Q: This site on 3-hydroxyacyl-CoA dehydrogenase combines a strand edge, whose backbone needs hydrogen-bond partners, with greasy side chains that need shelter from water. How does a 63-residue minibinder serve both?

The target: MPRPWCTAQQDRFAGLHFFNPVPMMKLVEVIKTPMTSQKTFESLVDFCKTLGKHPVSCKDTPGFIVNRLLVPYLIEAIRLHERGDASKEDIDTAMKLGAGYPMGPFELLDYVGLDTTKFILDGWHEMDPENPLFQPSPSMNNLVAQKKLGKKTGEGFYKYK

The starting binder: MKEVPFLRISVDINYLDFYERDDGSVVAEDQKGKRKKLSKKEISHFGKIASFYNYAIKFLEKQ

In silico complex, binder last:
């Protein structure tokens, strides 16, 4: 069954993918399919600009740009920790200082919600079971099973008040 | 004939699909397969893309 961010349906003309909070987030991913005419694409881009958004274009591929790059990165951070190579805290610090991220990967996982990230990863795993980037994370699955979903539940990879 | 959506509007992991029927009417379909026909007033006053955006954002914010 297709998932919301999975656009394996090749027969739609186009897509617009917004990010929360929609009033404040300037990014819109404009999704082209083989059926999207240039006129339709240009109209969608122009509409996004009239909303004060910054449109970027992407083919109809799972996760488009942001999720396709960010979710595997987050899961790789979990795998680094699962192997015992570094602590969660040090991984977060290294990415903030070394790469300029506003949040480290474990902070971001807890901010987004582990159930949301798991939902996305499971969908990609189902579509491409052999892809090493899409393999399940035992640590994340265990936390979700315990209802430790992140900041919204008071605990995920970290504890919150 | 199986209908083909002409537009998907999504916010994060939630979305609406829009279908156009032969009579020119538009139907929105959510992730659970529930459909609602958009009224002619919802479409004709604002241009089609803006109408679909406004409907989808309002619907998806309530999910």
């Amino acid at each position: 069954m297709p998932r919301p961010w999975c656009t394996a349906q090749q027969d739609r003309f186009a897509g617009l993918h917004f990010f929360n909070p929609v009033p404040m987030m300037k990014l819109v991913e404009v999704i082209k399919t083989p059926m999207t005419s240039q006129k339709t694409f240009e109209s969608l881009v122009d509409f996004c600009k009239t909303l004060g958004k910054h449109p970027v274009s992407c083919k109809d591929t799972p996760g488009f740009i942001v999720n396709r790059l960010l979710v595997p990165y987050l899961i790789e951070a979990i795998r680094l920790h699962e192997r015992g190579d570094a602590s969660k805290e040090d991984i977060d610090t290294a990415m903030k200082l070394g790469a300029g991220y506003p949040m480290g990967p474990f902070e971001l996982l807890d901010y987004v919600g582990l159930d949301t990230t798991k939902f996305i990863l499971d969908g990609w795993h189902e579509m491409d079971p052999e892809n090493p980037l899409f393999q399940p994370s035992p640590s994340m699955n265990n936390l979700v099973a315990q209802k430790k979903l992140g900041k919204k539940t008071g605990e995920g990879f970290y504890k919150y008040k | 004939m199986k209908e083909v959506p002409f537009l998907r509007i999504s916010v994060d992991i939630n979305y609406l699909d829009f279908y156009e029927r032969d009579d020119g009417s538009v139907v929105a379909e959510d992730q659970k397969g529930k459909r609602k026909k958009l009224s002619k007033k919802e479409i004709s006053h604002f241009g089609k893309i803006a109408s679909f955006y406004n409907y989808a954002i309002k619907f998806l914010e309530k999910q």

A: Its first strand pairs with the backbone of target Ala14, Leu16 and Phe18, the following loop reaches target Phe119 and Ile120, and its helix covers target Leu44, Phe47 and Leu51. All structures and outcomes here are computed, with none measured. Swaps are always in the binder, and each variant is compared with its parent, the best design so far.

Q: What do Arg8Gln, Ile13Tyr and Ile49Val do to the strength of the complex?

A: Nothing notable is predicted, so the parent stays. Gln8 keeps the backbone hydrogen bonds while leaving the like-charged target Arg12. In the loop, Tyr13 trades target Trp5 and Phe119 for Asn67, and in the helix Val49 loses target Ser43. The binder shifts, and gains and losses may cancel.

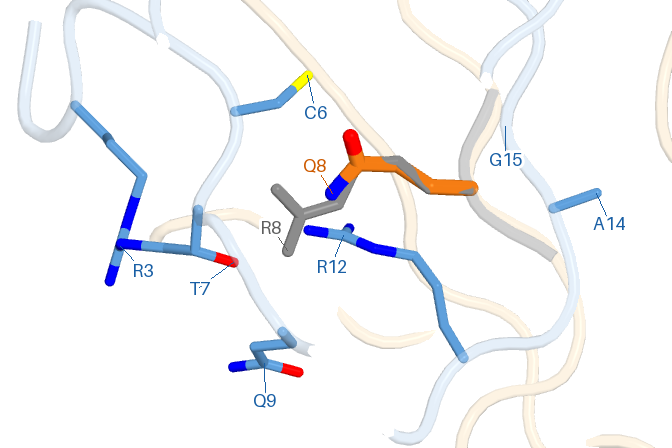
Arg8Gln near target Arg12, Ala14 and Gly15, with the old side chain gray, the new one orange and target residues blue. Dashes in these pictures mark polar contacts in a single prediction; the description keeps to bonds found in a majority of the models.

Q: Is Ser10Val with Tyr15Trp a gain or a loss for binding?

A: Seemingly a loss, by the prediction. Val10 touches target His17 but lacks the hydroxyl that bonded to target Leu16's backbone. Trp15, on the second strand, settles against target Pro2 and Arg3, while binder Val11 loses target Phe18 and Asn20. The added contacts apparently fail to compensate.

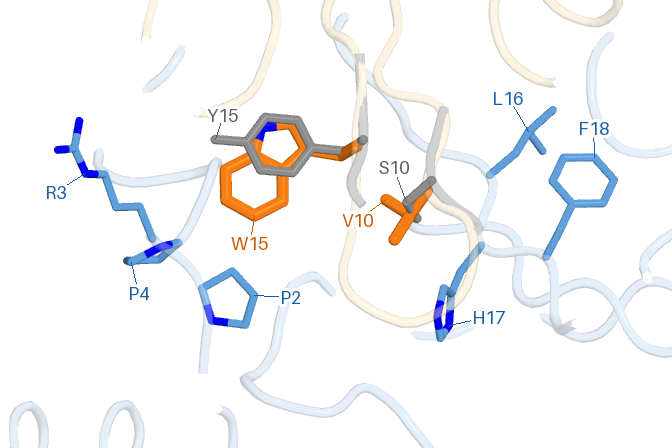
Ser10Val and Tyr15Trp near target Pro2, Arg3, Leu16 and His17.

Q: Do Ile9Leu and Ile13Val render the binder less effective?

A: Yes, less effective in the model. Leu9 contacts target Leu16 instead of Phe18, and the shorter Val13 loses target Trp5 and Thr116. The binder moves, dropping hydrogen bonds to target Phe13, Leu16 and His17. Even conservative swaps can apparently disturb strand pairing.

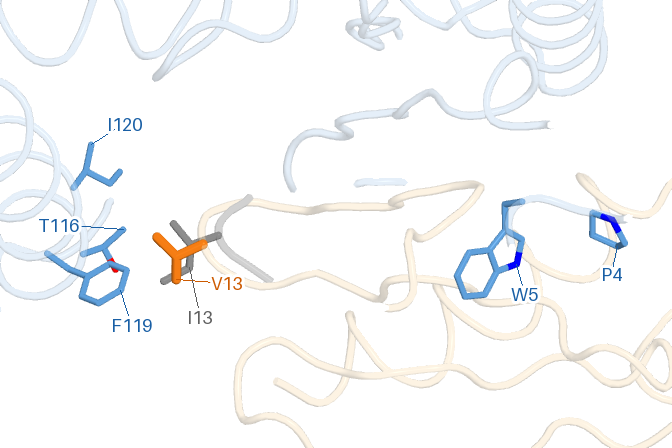
Ile13Val near target Trp5, Thr116, Phe119 and Ile120.

Q: Say whether Leu7Phe with Ile57Gln raises binding.

A: It doesn't; it lowers predicted binding. Leu7 only grazes the target, whereas Phe7 presses against target Ala14, Gly15, Leu16 and Leu44. But polar Gln57 gives up the helix's hydrophobic contact with target Val22, and despite a new bond from binder Ser10 to target His17, the same hydrogen bonds disappear as in the previous variant.

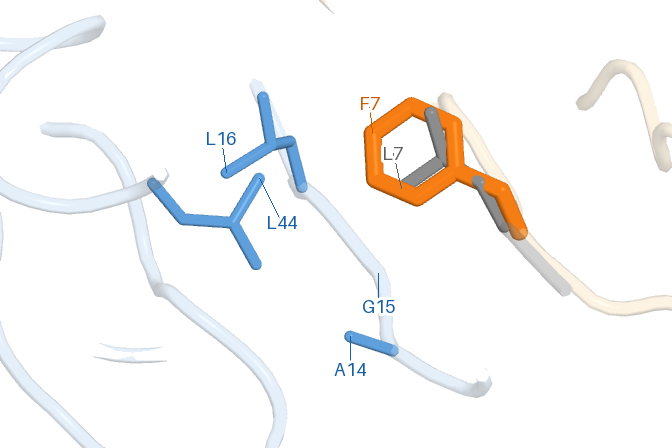
Leu7Phe near target Ala14, Gly15, Leu16 and Leu44.

Q: Is the variant with Leu7Val, Ser10His and Ala50Met a poorer binder than the parent?

A: No, it is predicted to be equivalent, and the parent stays. Val7 remains marginal. His10 keeps the backbone pairing and replaces serine's extra hydrogen bond with contacts to target His17 and Phe64. Met50 reaches past target Phe47 to Leu51, but binder Val4 and Pro5 lose their hold, perhaps offsetting that.

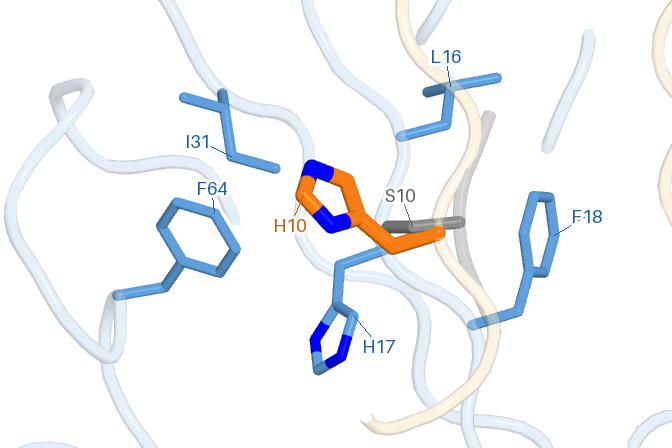
Ser10His near target His17, Phe18 and Phe64.

Q: What do Val11Tyr and Tyr15Leu do to the complex?

A: They weaken it greatly in the prediction, leaving no reliable bound arrangement. The parent's Val11 nestles among target Phe18, Asn20 and Val22, while its Tyr15 only brushes the target. Crowding by the large Tyr11 is plausible, though unproven.

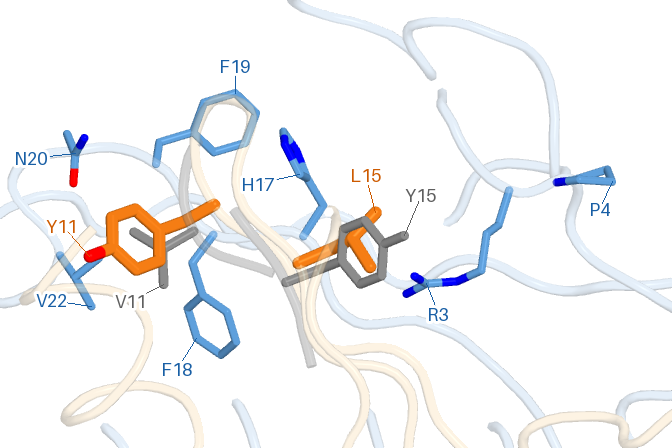
Val11Tyr and Tyr15Leu near target Arg3, Phe18, Asn20 and Val22.

Q: Is Ile49Leu with Ala50Glu a gain or a loss?

A: Seemingly a gain in the model, and this becomes the parent. Leu49 keeps target Leu44 and Phe47 but leaves Ser43. Glu50 still touches target Phe47, probably through the nonpolar part of its side chain. As the binder shifts, its Pro5 trades a backbone bond to target Phe13 for packing, and its Glu20 forms a salt bridge with target Arg12. That bridge may help, but neither swap can be credited alone.

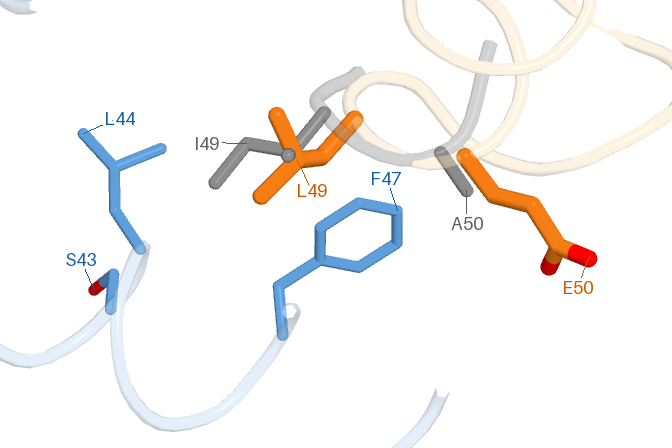
Ile49Leu and Ala50Glu near target Ser43, Leu44 and Phe47.

Q: Do Ile9Ala, Asp12Asn and Glu20Tyr make the binder less effective?

A: Yes, far less, with no trustworthy complex predicted. Ala9 removes most of the side chain that meets target Phe18, Asn12 neutralizes a loop residue that hydrogen-bonds to target Asn20, and Tyr20 cannot form the salt bridge. Any could contribute.

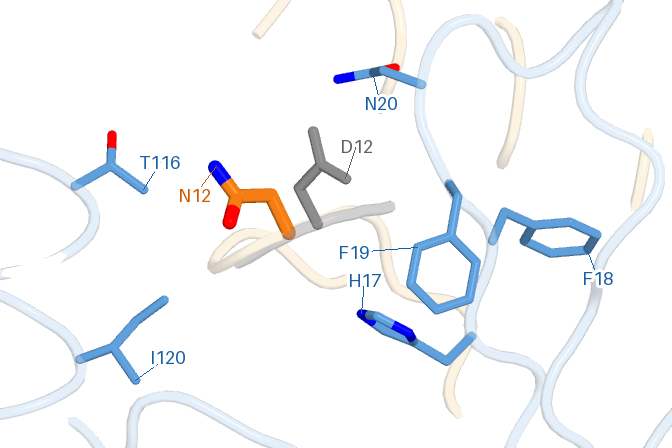
Asp12Asn near target His17, Phe18 and Asn20.

Q: Say whether Arg8Tyr, Ile13Gln and Tyr53Val raise binding.

A: They don't; computed binding falls. Tyr8 gains neighbors, including target Ile31 and Phe64, and hydrogen-bonds to target Asp60. However, polar Gln13 loses target Phe119, and the short Val53 no longer reaches target Leu51. Those hydrophobic losses may outweigh the additions.

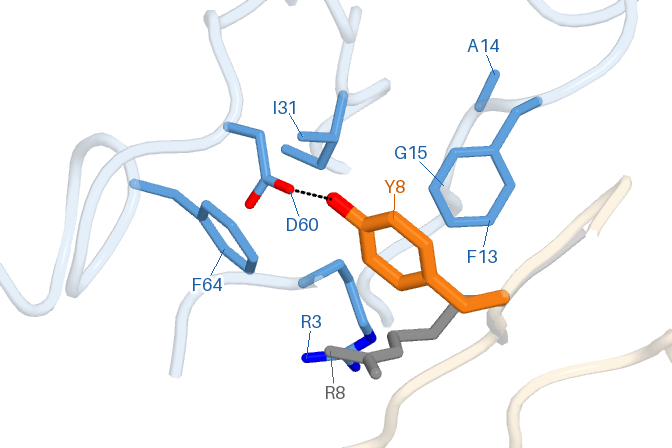
Arg8Tyr near target Phe13, Ile31, Asp60 and Phe64.

Q: Is the Leu7Ile and Tyr53Trp variant a poorer binder than the parent?

A: Yes, a poorer one by the prediction. Ile7 gains contact with target Leu16, and Trp53 meets target Phe18, Phe47 and Leu51 just as tyrosine does. The binder shifts, though, and its Glu20 loses the salt bridge, which may be the cost.

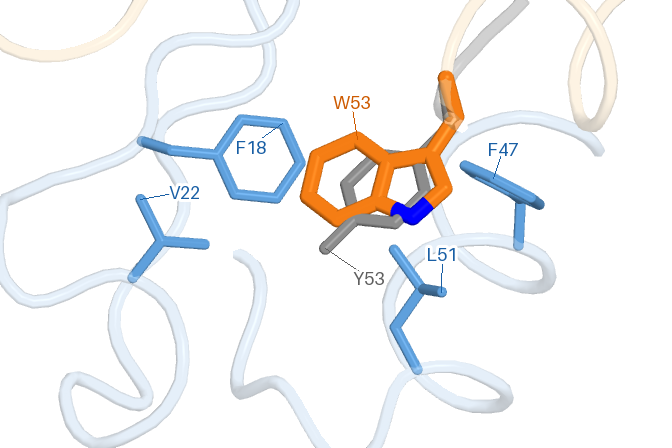
Tyr53Trp near target Phe18, Phe47 and Leu51.

Q: What does Leu7Ile do to the complex when paired with Tyr53Thr?

A: The pair is expected to weaken it. Ile7 again meets target Leu16, while the small Thr53 falls short of target Leu51. Binder Val4 and Pro5 recover their starting contacts, but the salt bridge goes. Since both variants carry Ile7, position 53 cannot take all the blame with certainty.

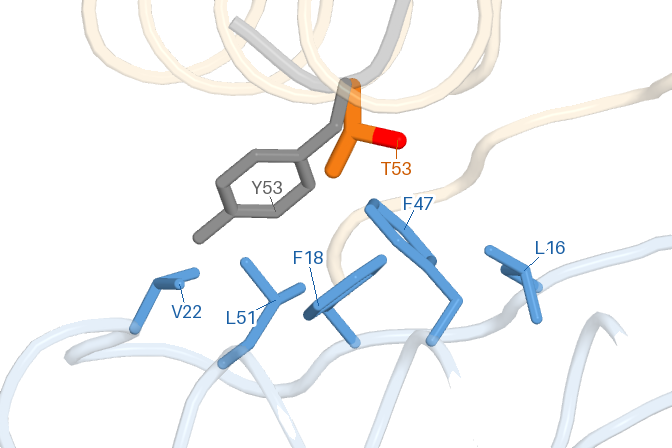
Tyr53Thr near target Phe18, Phe47 and Leu51.

Q: Are Pro5Gly, Ile9Leu and Leu49Thr together a gain or a loss?

A: Seemingly a loss, as modelled. Gly5 only skims target Phe13, where proline sits firmly. Leu9 again exchanges target Phe18 for Leu16, and the smaller, more polar Thr49 loses target Leu44. Hydrophobic coverage appears to thin along both strand and helix.

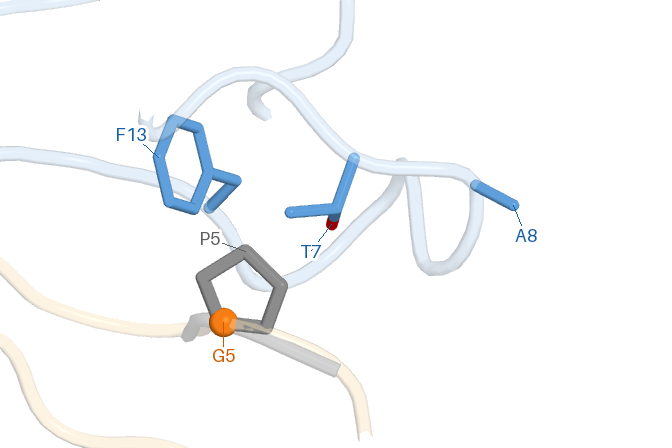
Pro5Gly near target Thr7, Ala8 and Phe13.

Q: Do Arg8Tyr, Ile9Tyr and Ser10His render the binder less effective?

A: Yes, much less, and the prediction finds no dependable placement. Three rings now occupy the stretch that pairs with target Ala14, Leu16 and Phe18. Tyr8 and His10 each allow a complex in earlier variants, so suspicion falls on Tyr9, or on their combined bulk.

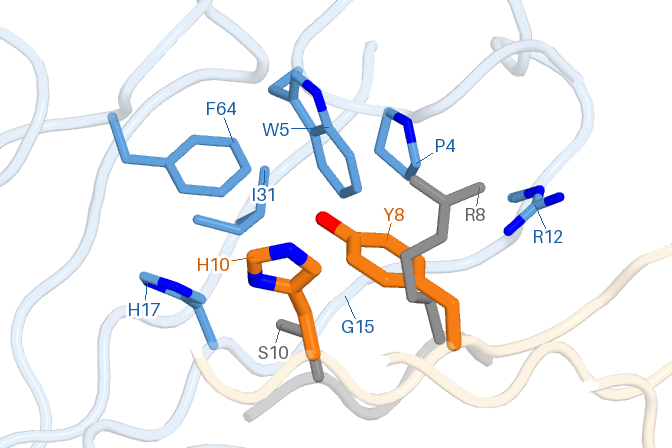
Arg8Tyr and Ser10His near target Trp5, His17 and Phe64.

Q: Say whether Pro5Lys, Tyr19Phe and Phe46Gly raise binding.

A: They do, by a large predicted margin, giving a new parent. Lys5 rests against target Phe13 as proline does. Phe19, on the second strand, loses tyrosine's hydrogen bond to target Arg3, and loop position 46 has no lasting target contact either way. The contacts don't explain the gain; a change in the binder's own backbone preferences is one possibility.

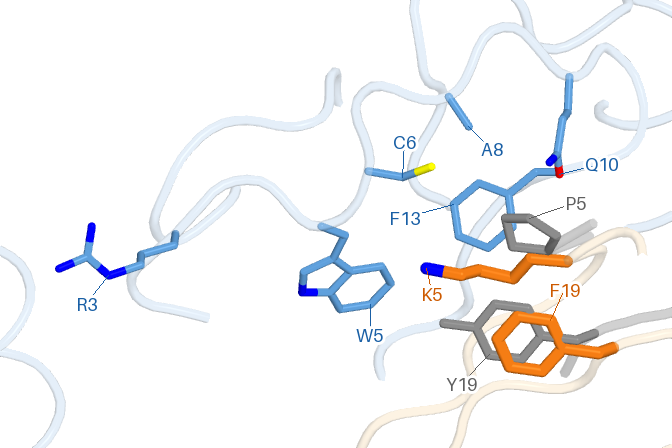
Pro5Lys and Tyr19Phe near target Arg3, Trp5 and Phe13.

Q: Is the variant with Leu16Val, Leu49Glu and Leu60Ala a poorer binder than the parent?

A: Yes, far poorer in the model. Glu49 loses target Leu44 and Phe47, consistent with a charge being unwelcome on that greasy patch. Binder Tyr53 also loses target Phe18 and Leu51, and binder Ile57 moves from target Val22 to Phe18. Binder positions 16 and 60 make no regular target contact, though shrinking them might loosen the fold.

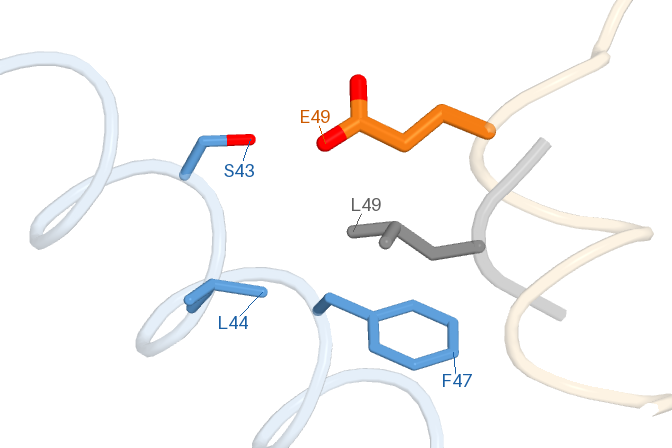
Leu49Glu near target Ser43, Leu44 and Phe47.

Q: What do Arg8Met, Ile9Tyr and Tyr53Met do to the complex?

A: They weaken it severely in the prediction, with no credible docking. The parent's Arg8 lies against target Trp5 and Phe13, and its Ile9 and Tyr53 both meet target Phe18. Tyr9 again accompanies a collapse, suggesting poor room for a ring, though it never appears alone.

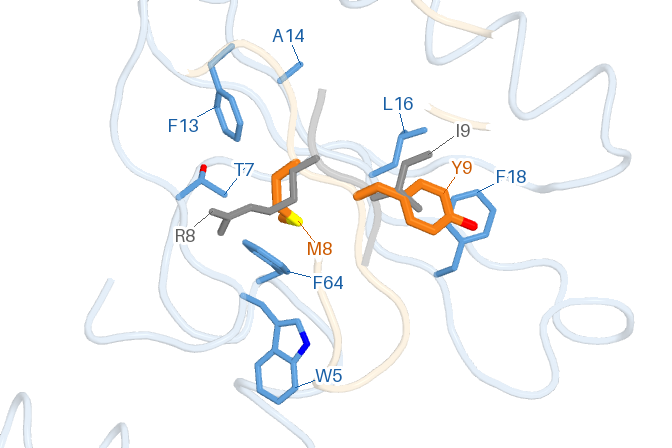
Arg8Met and Ile9Tyr near target Trp5, Phe13 and Phe18.

Q: Which design is best overall?

A: The one carrying Ile49Leu and Ala50Glu, followed by Pro5Lys, Tyr19Phe and Phe46Gly. It is predicted to bind far better than the start, with a confidently modelled interface.

Its sequence: MKEVKFLRISVDINYLDFFERDDGSVVAEDQKGKRKKLSKKEISHGGKLESFYNYAIKFLEKQ

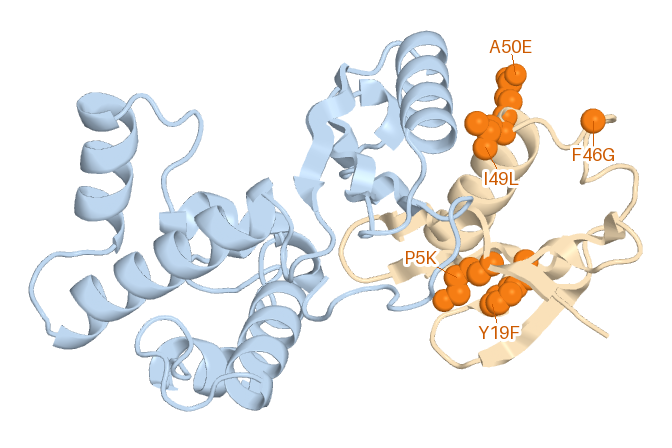
The whole final complex, with the target pale blue, the binder pale orange and side chains that differ from the start as orange spheres.

Q: What does this target want from a binder?

A: The predictions favor a strand whose positions 8 and 10 pair with the backbone of target Ala14, Leu16 and Phe18; their side chains have some latitude. They favor compact, branched Ile9 and Val11 against target Phe18, Asp12 hydrogen-bonding to target Asn20, and a sizeable hydrophobic residue at 13 facing target Phe119 and Ile120.

On the binder's helix, they favor Leu49 against target Leu44 and Phe47, Tyr53 spanning target Phe18, Phe47 and Leu51, and Ile57 against target Val22. Binder Glu20 opposite target Arg12 accompanies the better designs, as do Glu50 and the combination of Lys5, Phe19 and Gly46.

Because swaps come in groups, each warning is an inference. The predictions disfavor rings at binder positions 9 and 11, polar replacements at 13, 49 and 57, and small residues at 53, along with extra contacts gained at the expense of strand pairing or hydrophobic coverage.